# Fitting an antibody to dTTP/UTP pyrophosphatase

A surface that mixes small residues, aromatic rings and charges poses a problem of compromise. A binder must cover nonpolar atoms closely, yet every polar group that it buries loses water and needs a new partner. Such a surface, formed from helices, strands and loops, was the site addressed here on dTTP/UTP pyrophosphatase from Bacteria division WOR-3.

Target sequence: MRPVKFILASKSPRRKELLKRIIPADQIVVYGSNVSEKRRRDEPVDTFCMRIAEAKVAQVWGAYPGERAEIAAVIGADTVVLFKQEIIGQPEDGQDAIRILKKLSGKTHEVITGVAVFLQSPARFKAFAVKSKVWMRETSEATIKDYVATGEPLDKAGAYAIQGTGRRLVARYEGSLTNIIGLPIEELYEILSSVI

Starting antibody Fv: VH: QVQLVQSGAEVKKPGASVKVSCKASGYDSTSYFINWVRQAPGQGLEWIGVIFFRVEYSWLDQKFKDRVTITVDKSTSTAYMELSSLRSEDTAVYYCARAESPPSGFEYWGQGTLVTVSS VL: EIVLTQSPATLSLSPGERATLSCRASESLIYDGKNVLNWFQQKPGQPPKLLIHAASKLASGVPSRFSGSGSGTDFTLTISSLEPEDFAVYFCQQRKKQPHTFGGGTKVEIK

Predicted complex (target, then binder):
């Protein structure tokens, strides 16, 4: 009996660490994607995130050179920060990170992750979206600059991490914490439970 | 039991476009890939691109990026490859091929569609 | 962008003879300890037919006179004793990186 494996179609260290909470590390294969798709006209944000997650799974599964018979599932995700109808991406640099954090300071935004799973045996494809709401503390420019100087915000949508140093910028949240981090593993586990 | 049936041969002038179809039958799932490959007369095989039927996501060899569009119609289980701005060097037999797991090779091929580009 | 070079371009042999076809890759085709290389047969007017996957594993319904060997960058298809239906063109293909490239082919023709 061969051990089953799961492909994570993401190079995000945060997503890998989250996935390890529900799948043994030696069963996780990381294989990144290069999906670059723009939001379509009038496309709901949750639909957009799911579509990108699905494309990542498709690209990775189509390109995967390894033994496909060992793969129980391929998992993809796409996370956005939504503020006043605007998708907030990763900052370009430290100054852009400061600008983003000043924009979000003392305000509320949403974190939406689309997740897609291809399951093999029988072949089936599932997708869902998870939304969380985040209330940011009013934070002085000096504190924001100190946070950005750590380097922590530079590779993150919305320019902060709810874990680590960036926790101090968040007053509270509603909904899934793992969604805010980058992969809603509770909901994902429900889909994977039949193959774990 | 799986069959891939392609549209018939086409003769085109330079600058025109061609759209080749590939209908899958003998299978009731959309969780598979259709690859497109061409073969110029007396030449080897050249991979063009691929589409995942279920989510309708396609990607291409860089050299075809600006001239090829790959699409699907899930209701008819049909994939399409459209090549625009045709030149004489695009004269080839165009194949669709399906990879099935396992093994993850190109196990099923369409019969081929000859596209001739001549002035 | 992986280049596959097949040799010879043409192999002229009689039925019953042994055919040895070479495929060389511009970089190693090993992924996770396995060689990601396929061999195809193509007869005139027909689409390619998969013969071998993973460098050495026969596809379903392929006669045992076909075998594949090699590793890394150097691969061989062997037909132990040619049958009349084996006179065709043979292609190697790599699946390690997209675009999935093919070799230029070896034509096995009757002497």

All structures and binding effects described here were inferred by computation, and none was observed experimentally. Antibody residues are labelled VH or VL and numbered sequentially along each chain; residues without a chain label belong to the target.

In the starting model, VH lay across the helix bearing Ala58 and Gly62 and reached the strand residue Phe125, while VL met the loop running from Tyr64 to Glu67. A script chose the mutations. Each candidate was made from and compared with the best design so far, called the template.

## Candidate 1: VH Val55Arg

The affinity of the VH Val55Arg variant probably sank far below the template's. Valine in CDR-H2 had rested against Glu54 and Phe125. Arginine formed a salt bridge with Glu54 but left Phe125, and its neighbours shifted: VH Arg54 moved its backbone hydrogen bond from Phe125 to Ala123, VH Tyr57 exchanged Glu37 for Glu54, and VH Trp59 left Gly62. The new ion pair apparently could not repay the disturbed packing.

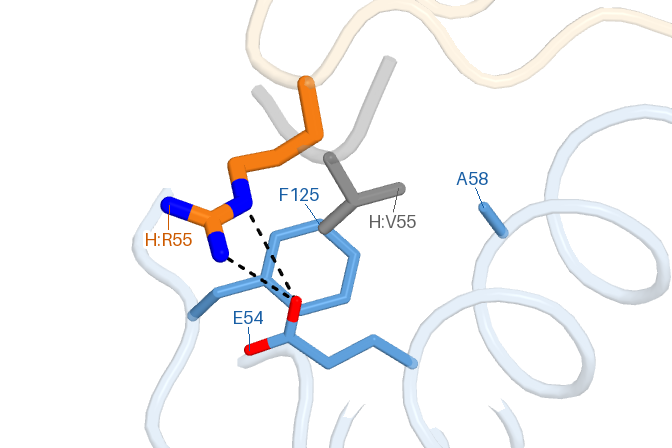
VH Val55Arg is shown with Glu54, Ala58 and Phe125, with the old side chain in gray, the new one in orange and target residues in blue. The close-ups each come from a single predicted structure, whose polar contacts are dashed; the text goes by what most predictions agree on, which may be fewer bonds.

## Candidate 2: VH Phe52Tyr

The VH Phe52Tyr variant was expected to bind less tightly than the template. Both rings lay against Ala58 and Phe125, so the contacts did not explain the loss. The added hydroxyl found no hydrogen bond to the target and may have been costly to place in these nonpolar surroundings.

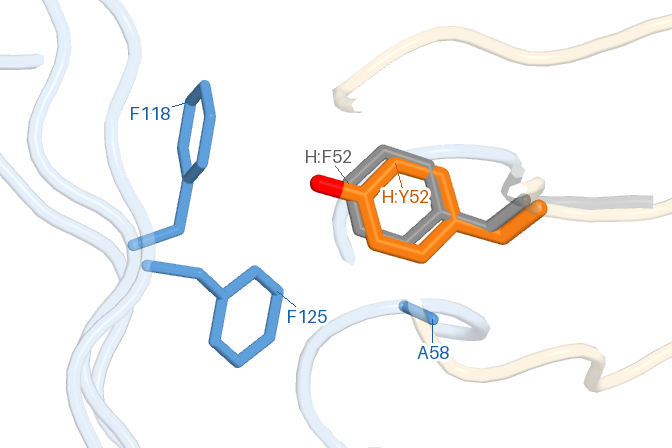
VH Phe52Tyr is shown beside Ala58, Phe118 and Phe125.

## Candidate 3: VL Tyr31Trp

Following VL Tyr31Trp, the complex showed impaired binding in the prediction. Tyrosine in CDR-L1 had covered Tyr64, Pro65 and Gly66. Tryptophan kept these contacts and also reached the target's own Tyr31. Elsewhere, VH Ser101 met Arg68, and VH Arg54 lost its hydrogen bond to Phe125. These changes offered no clear cause, although the bulkier ring may have fitted the loop less comfortably.

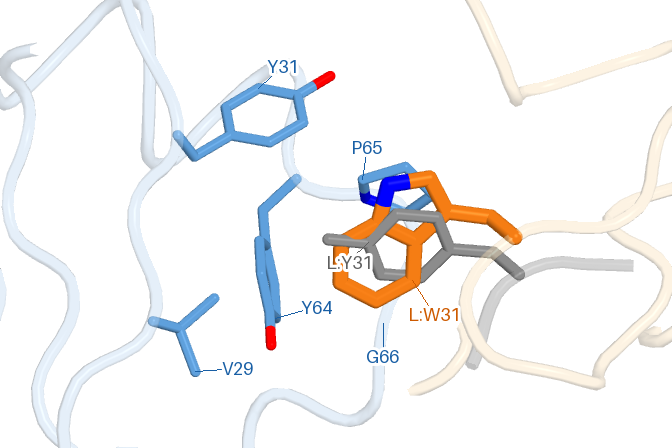
VL Tyr31Trp is shown with the target's Val29, Tyr31, Tyr64, Pro65 and Gly66.

## Candidate 4: VL Tyr31Asn

The modelled interaction between the target and the VL Tyr31Asn variant suffered severely. No binding arrangement could be assigned reliably, so the new contacts were unknown. A short, polar amide was presumably a poor substitute for the broad ring that had lain over Tyr64, Pro65 and Gly66.

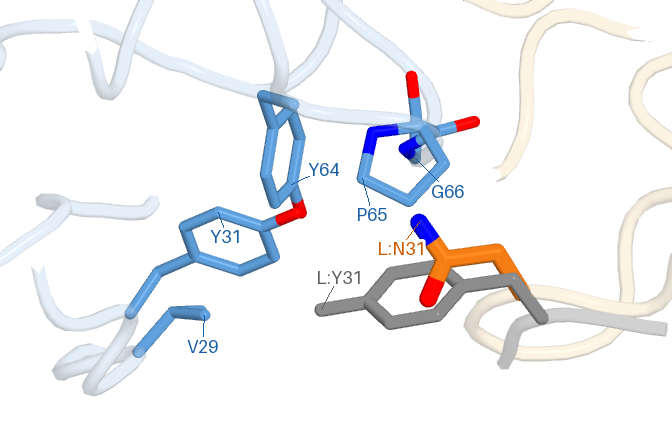
VL Tyr31Asn, superimposed on the template's pose, is shown with the target's Val29, Tyr31 and Tyr64 to Gly66.

## Candidate 5: VH Phe33Gln

In the VH Phe33Gln variant, the predicted association was much weaker than in the template. Phenylalanine in CDR-H1 had covered Ala58, Trp61 and Gly62, and with glutamine the antibody's placement became uncertain. Alanine and glycine leave a helix surface open to the close approach of a flat ring, an opportunity that a flexible polar chain probably could not exploit.

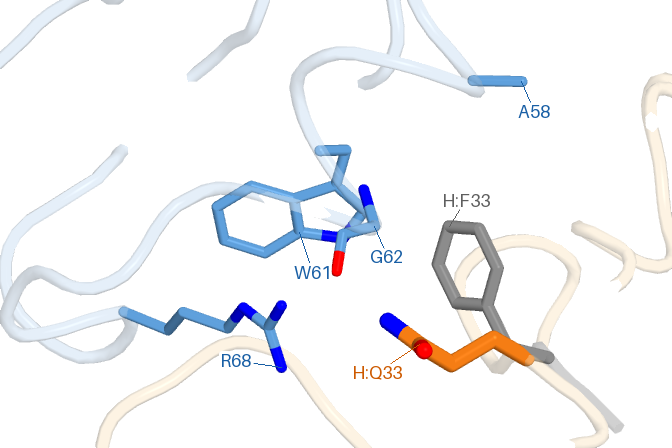
VH Phe33Gln, overlaid on the template's pose, is shown with Ala58, Trp61, Gly62 and Arg68.

## Candidate 6: VH Tyr57Asp

The VH Tyr57Asp variant probably fell well short of the template in affinity. Tyrosine in CDR-H2 had spanned Val35 and Glu37 in a loop and Ala55 and Ala58 in the helix. Aspartate only grazed Ala55, and VH Trp59 lost Gly62. Stripping away this packing was the likely cause, perhaps aggravated by a negative charge near Glu37.

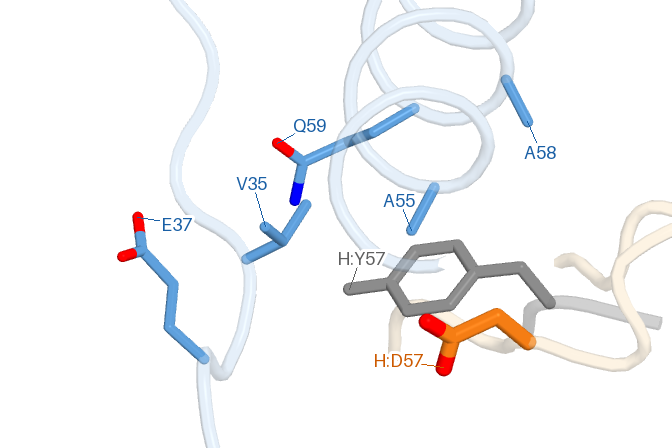
VH Tyr57Asp is shown among Val35, Glu37, Ala55, Ala58 and Gln59.

## Candidate 7: VL Asp32Arg

The VL Asp32Arg variant was expected to bind about as well as the template. Aspartate in CDR-L1 had sat near the similarly charged Glu70. Arginine removed that pairing and touched Val29, but brought its own charge close to Lys5. One repulsion seemed to have replaced another, and the template was retained.

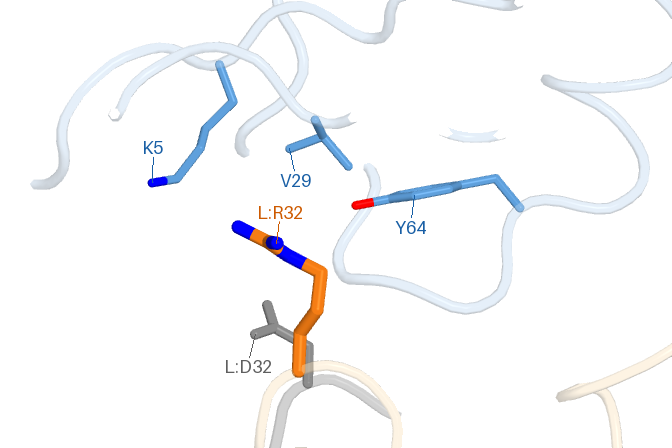
VL Asp32Arg is shown near Lys5, Val29 and Tyr64.

## Candidate 8: VH Phe33Tyr

Following VH Phe33Tyr, computed binding was essentially unchanged. Tyrosine stayed against Ala58 and Gly62 and hydrogen-bonded to their backbone, but gave up Trp61. VH Val55 also left Phe125, and VH Trp59 left Gly62. Polar gains may have balanced packing losses. Phenylalanine was kept, although the comparison with glutamine suggested that the ring itself was what mattered.

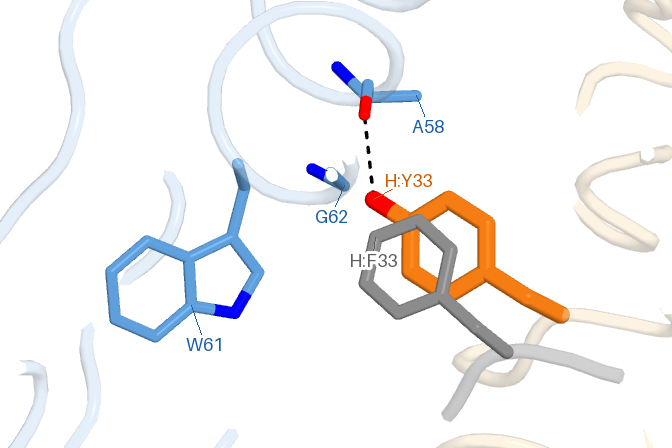
VH Phe33Tyr is shown against Ala58, Trp61 and Gly62.

## Candidate 9: VH Ser31Arg

The predicted interaction with the target was largely unaffected by VH Ser31Arg. Serine in CDR-H1 had only brushed Phe118 and Ala123. Arginine rested against Ala123, and VH Ser101 gained contact with Arg68. The new charge found no salt bridge, and length alone apparently added little, so the mutation was not adopted.

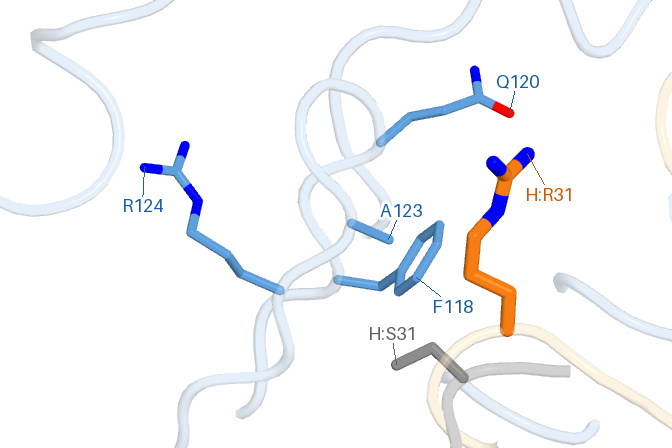
VH Ser31Arg is shown with Phe118, Gln120, Ala123 and Arg124.

## Candidate 10: VL Val36Ala

In the VL Val36Ala variant, the modelled association was weaker than in the template. Valine in CDR-L1 had pressed against Pro65, which alanine scarcely reached. Although VL Arg95 gained a hydrogen bond to the Gly62 backbone, this did not appear to make up for the lost cover over the nonpolar proline ring.

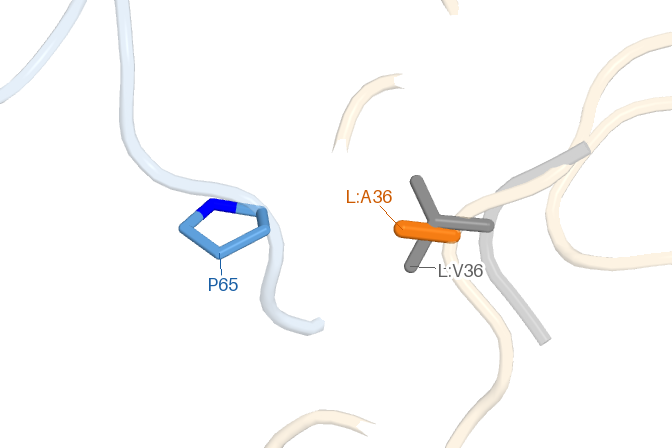
VL Val36Ala is shown next to Pro65.

## Candidate 11: VL Tyr31His

The affinity of the VL Tyr31His variant probably dropped far below the template's. Histidine retained Pro65 but lost Tyr64 and Gly66. The salt bridge from VL Lys34 to Glu67 also disappeared, as did the contact of VH Val55 with Phe125. Aromatic character alone seemed insufficient when the ring was smaller and more polar.

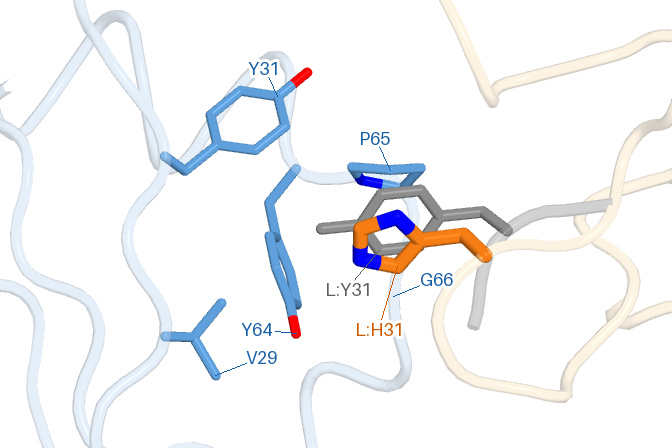
VL Tyr31His is shown alongside the target's Val29, Tyr31 and Tyr64 to Gly66.

## Candidate 12: VL Tyr31Gly

The VL Tyr31Gly variant was expected to bind much less tightly than the template. As with asparagine, the calculation gave no dependable picture of the complex. Glycine left no side chain to cover Tyr64, Pro65 and Gly66, and it may also have made CDR-L1 more flexible.

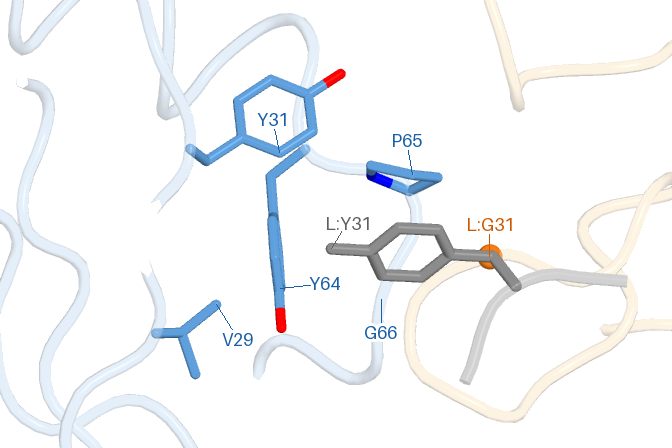
VL Tyr31Gly, placed on the template's pose, is shown with the target's Val29, Tyr31 and Tyr64 to Gly66.

## Candidate 13: VH Val55Ala

Following VH Val55Ala, predicted binding was impaired. Alanine lost valine's contact with Phe125 and made only a glancing one with Glu54. VH Trp59 left Gly62, while VH Pro102 met Arg68. Since both a smaller residue and a long, charged one had fared worse, this position appeared to suit a compact nonpolar side chain of valine's size.

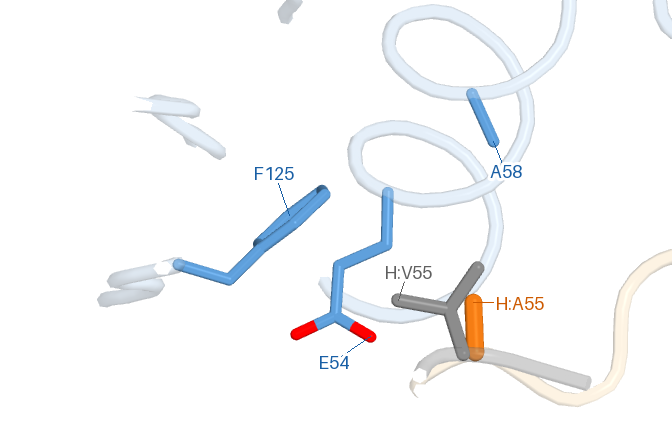
VH Val55Ala is shown beside Glu54, Ala58 and Phe125.

## Candidate 14: VH Ser31Phe

The modelled interaction with the target benefited from VH Ser31Phe. Where serine had hardly reached the surface, phenylalanine settled against Phe118, Ala123, Arg124 and Phe125. VH Arg54 lost its hydrogen bond to the Phe125 backbone, but the added packing apparently outweighed this. A ring probably matched this aromatic patch in a way that arginine had not. The variant became the new template.

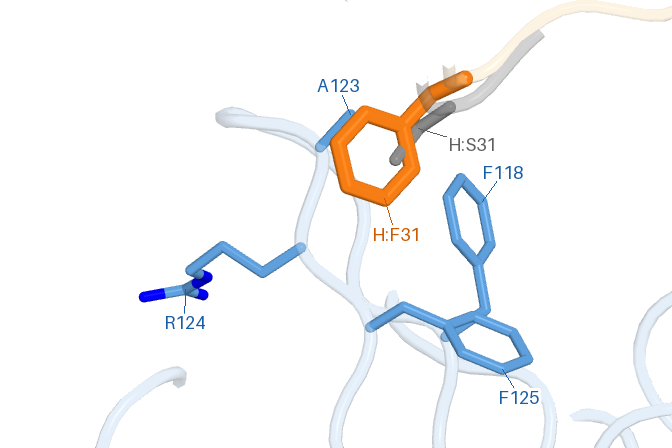
VH Ser31Phe is shown with Phe118, Ala123, Arg124 and Phe125.

## Candidate 15: VH Phe31Ala

In the VH Phe31Ala variant, the computed association was weaker than in the new template. Alanine kept Phe118 but lost Ala123, Arg124 and Phe125, while VH Pro102 gained Ala69. This supported the inference that the ring's broad coverage, more than the removal of serine's hydroxyl, had produced the gain. Phenylalanine was retained.

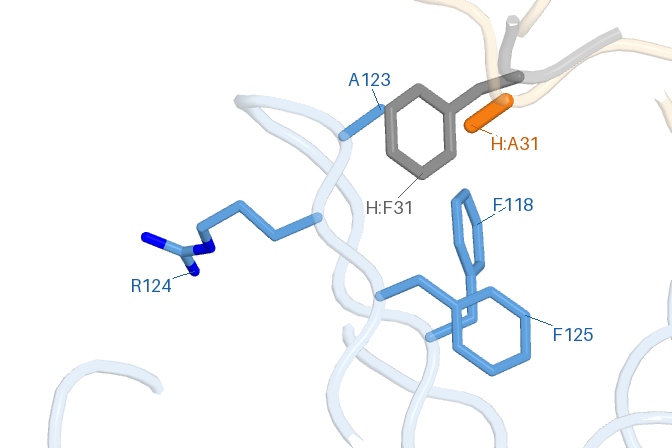
VH Phe31Ala is shown near Phe118, Ala123, Arg124 and Phe125.

## Candidate 16: VH Pro102Asp

The affinity of the VH Pro102Asp variant probably rose above the template's. Proline in CDR-H3 had lain against Arg68 in this template, whereas aspartate made only marginal contact with it and formed no salt bridge. The contacts therefore did not account for the gain. Longer-range attraction to Arg68 or greater freedom in the antibody loop may have contributed. The mutation was carried forward alongside VH Ser31Phe.

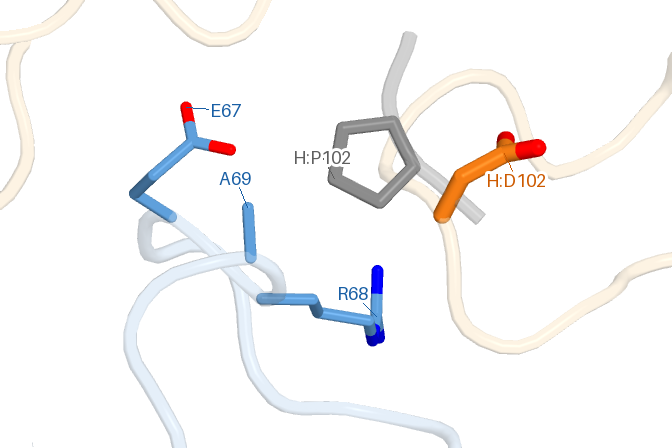
VH Pro102Asp is shown with Glu67, Arg68 and Ala69.

## Candidate 17: VL Tyr31Phe

The VL Tyr31Phe variant was expected to bind about as well as the template. By this stage VL Tyr31 touched the target's Tyr31 as well as Tyr64, Pro65 and Gly66, and phenylalanine preserved all these contacts. The hydroxyl thus seemed dispensable, leaving the six-membered ring as the important feature. Tyrosine stayed in place.

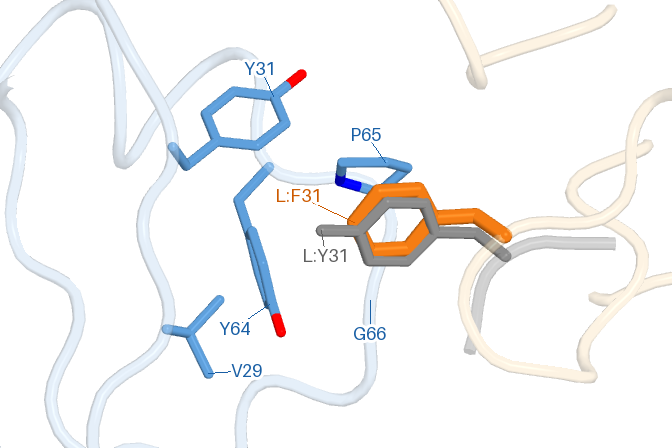
VL Tyr31Phe is shown against the target's Val29, Tyr31 and Tyr64 to Gly66.

## The resulting design and the demands of the site

The best design overall was candidate 16, carrying VH Ser31Phe/Pro102Asp. It was predicted to bind far better than the starting antibody, and its interface was modelled with confidence.

Final sequence: VH: QVQLVQSGAEVKKPGASVKVSCKASGYDSTFYFINWVRQAPGQGLEWIGVIFFRVEYSWLDQKFKDRVTITVDKSTSTAYMELSSLRSEDTAVYYCARAESDPSGFEYWGQGTLVTVSS VL: EIVLTQSPATLSLSPGERATLSCRASESLIYDGKNVLNWFQQKPGQPPKLLIHAASKLASGVPSRFSGSGSGTDFTLTISSLEPEDFAVYFCQQRKKQPHTFGGGTKVEIK

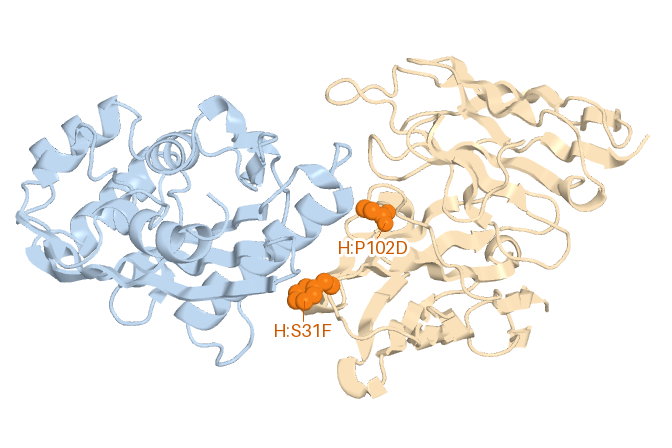
The whole final complex is shown with the target in pale blue, the antibody in pale orange and the side chains that differ from the start as orange spheres.

The predictions favored an interface carried by well-fitted aromatic rings. Phenylalanine was preferred at VH 31, over the patch around Phe118 and Phe125, and at VH 52, against Ala58 and Phe125. Either phenylalanine or tyrosine served at VH 33, on the helix, and at VL 31, on the Tyr64 to Gly66 loop. Tyrosine at VH 57 linked the helix to Val35 and Glu37.

Valines at VH 55 and VL 36 supplied compact nonpolar support against Phe125 and Pro65, respectively. Aspartate was favored over proline at VH 102, near Arg68, for reasons that remained uncertain.

The models argued against replacing the central rings with small or polar side chains, trimming either valine to alanine, enlarging VL 31 to tryptophan or adding a hydroxyl at VH 52. Introducing arginine brought no predicted benefit at VH 31 or VL 32 and a large penalty at VH 55. On this surface, the predictions generally favored close nonpolar coverage over a new salt bridge or hydrogen bond made at its expense.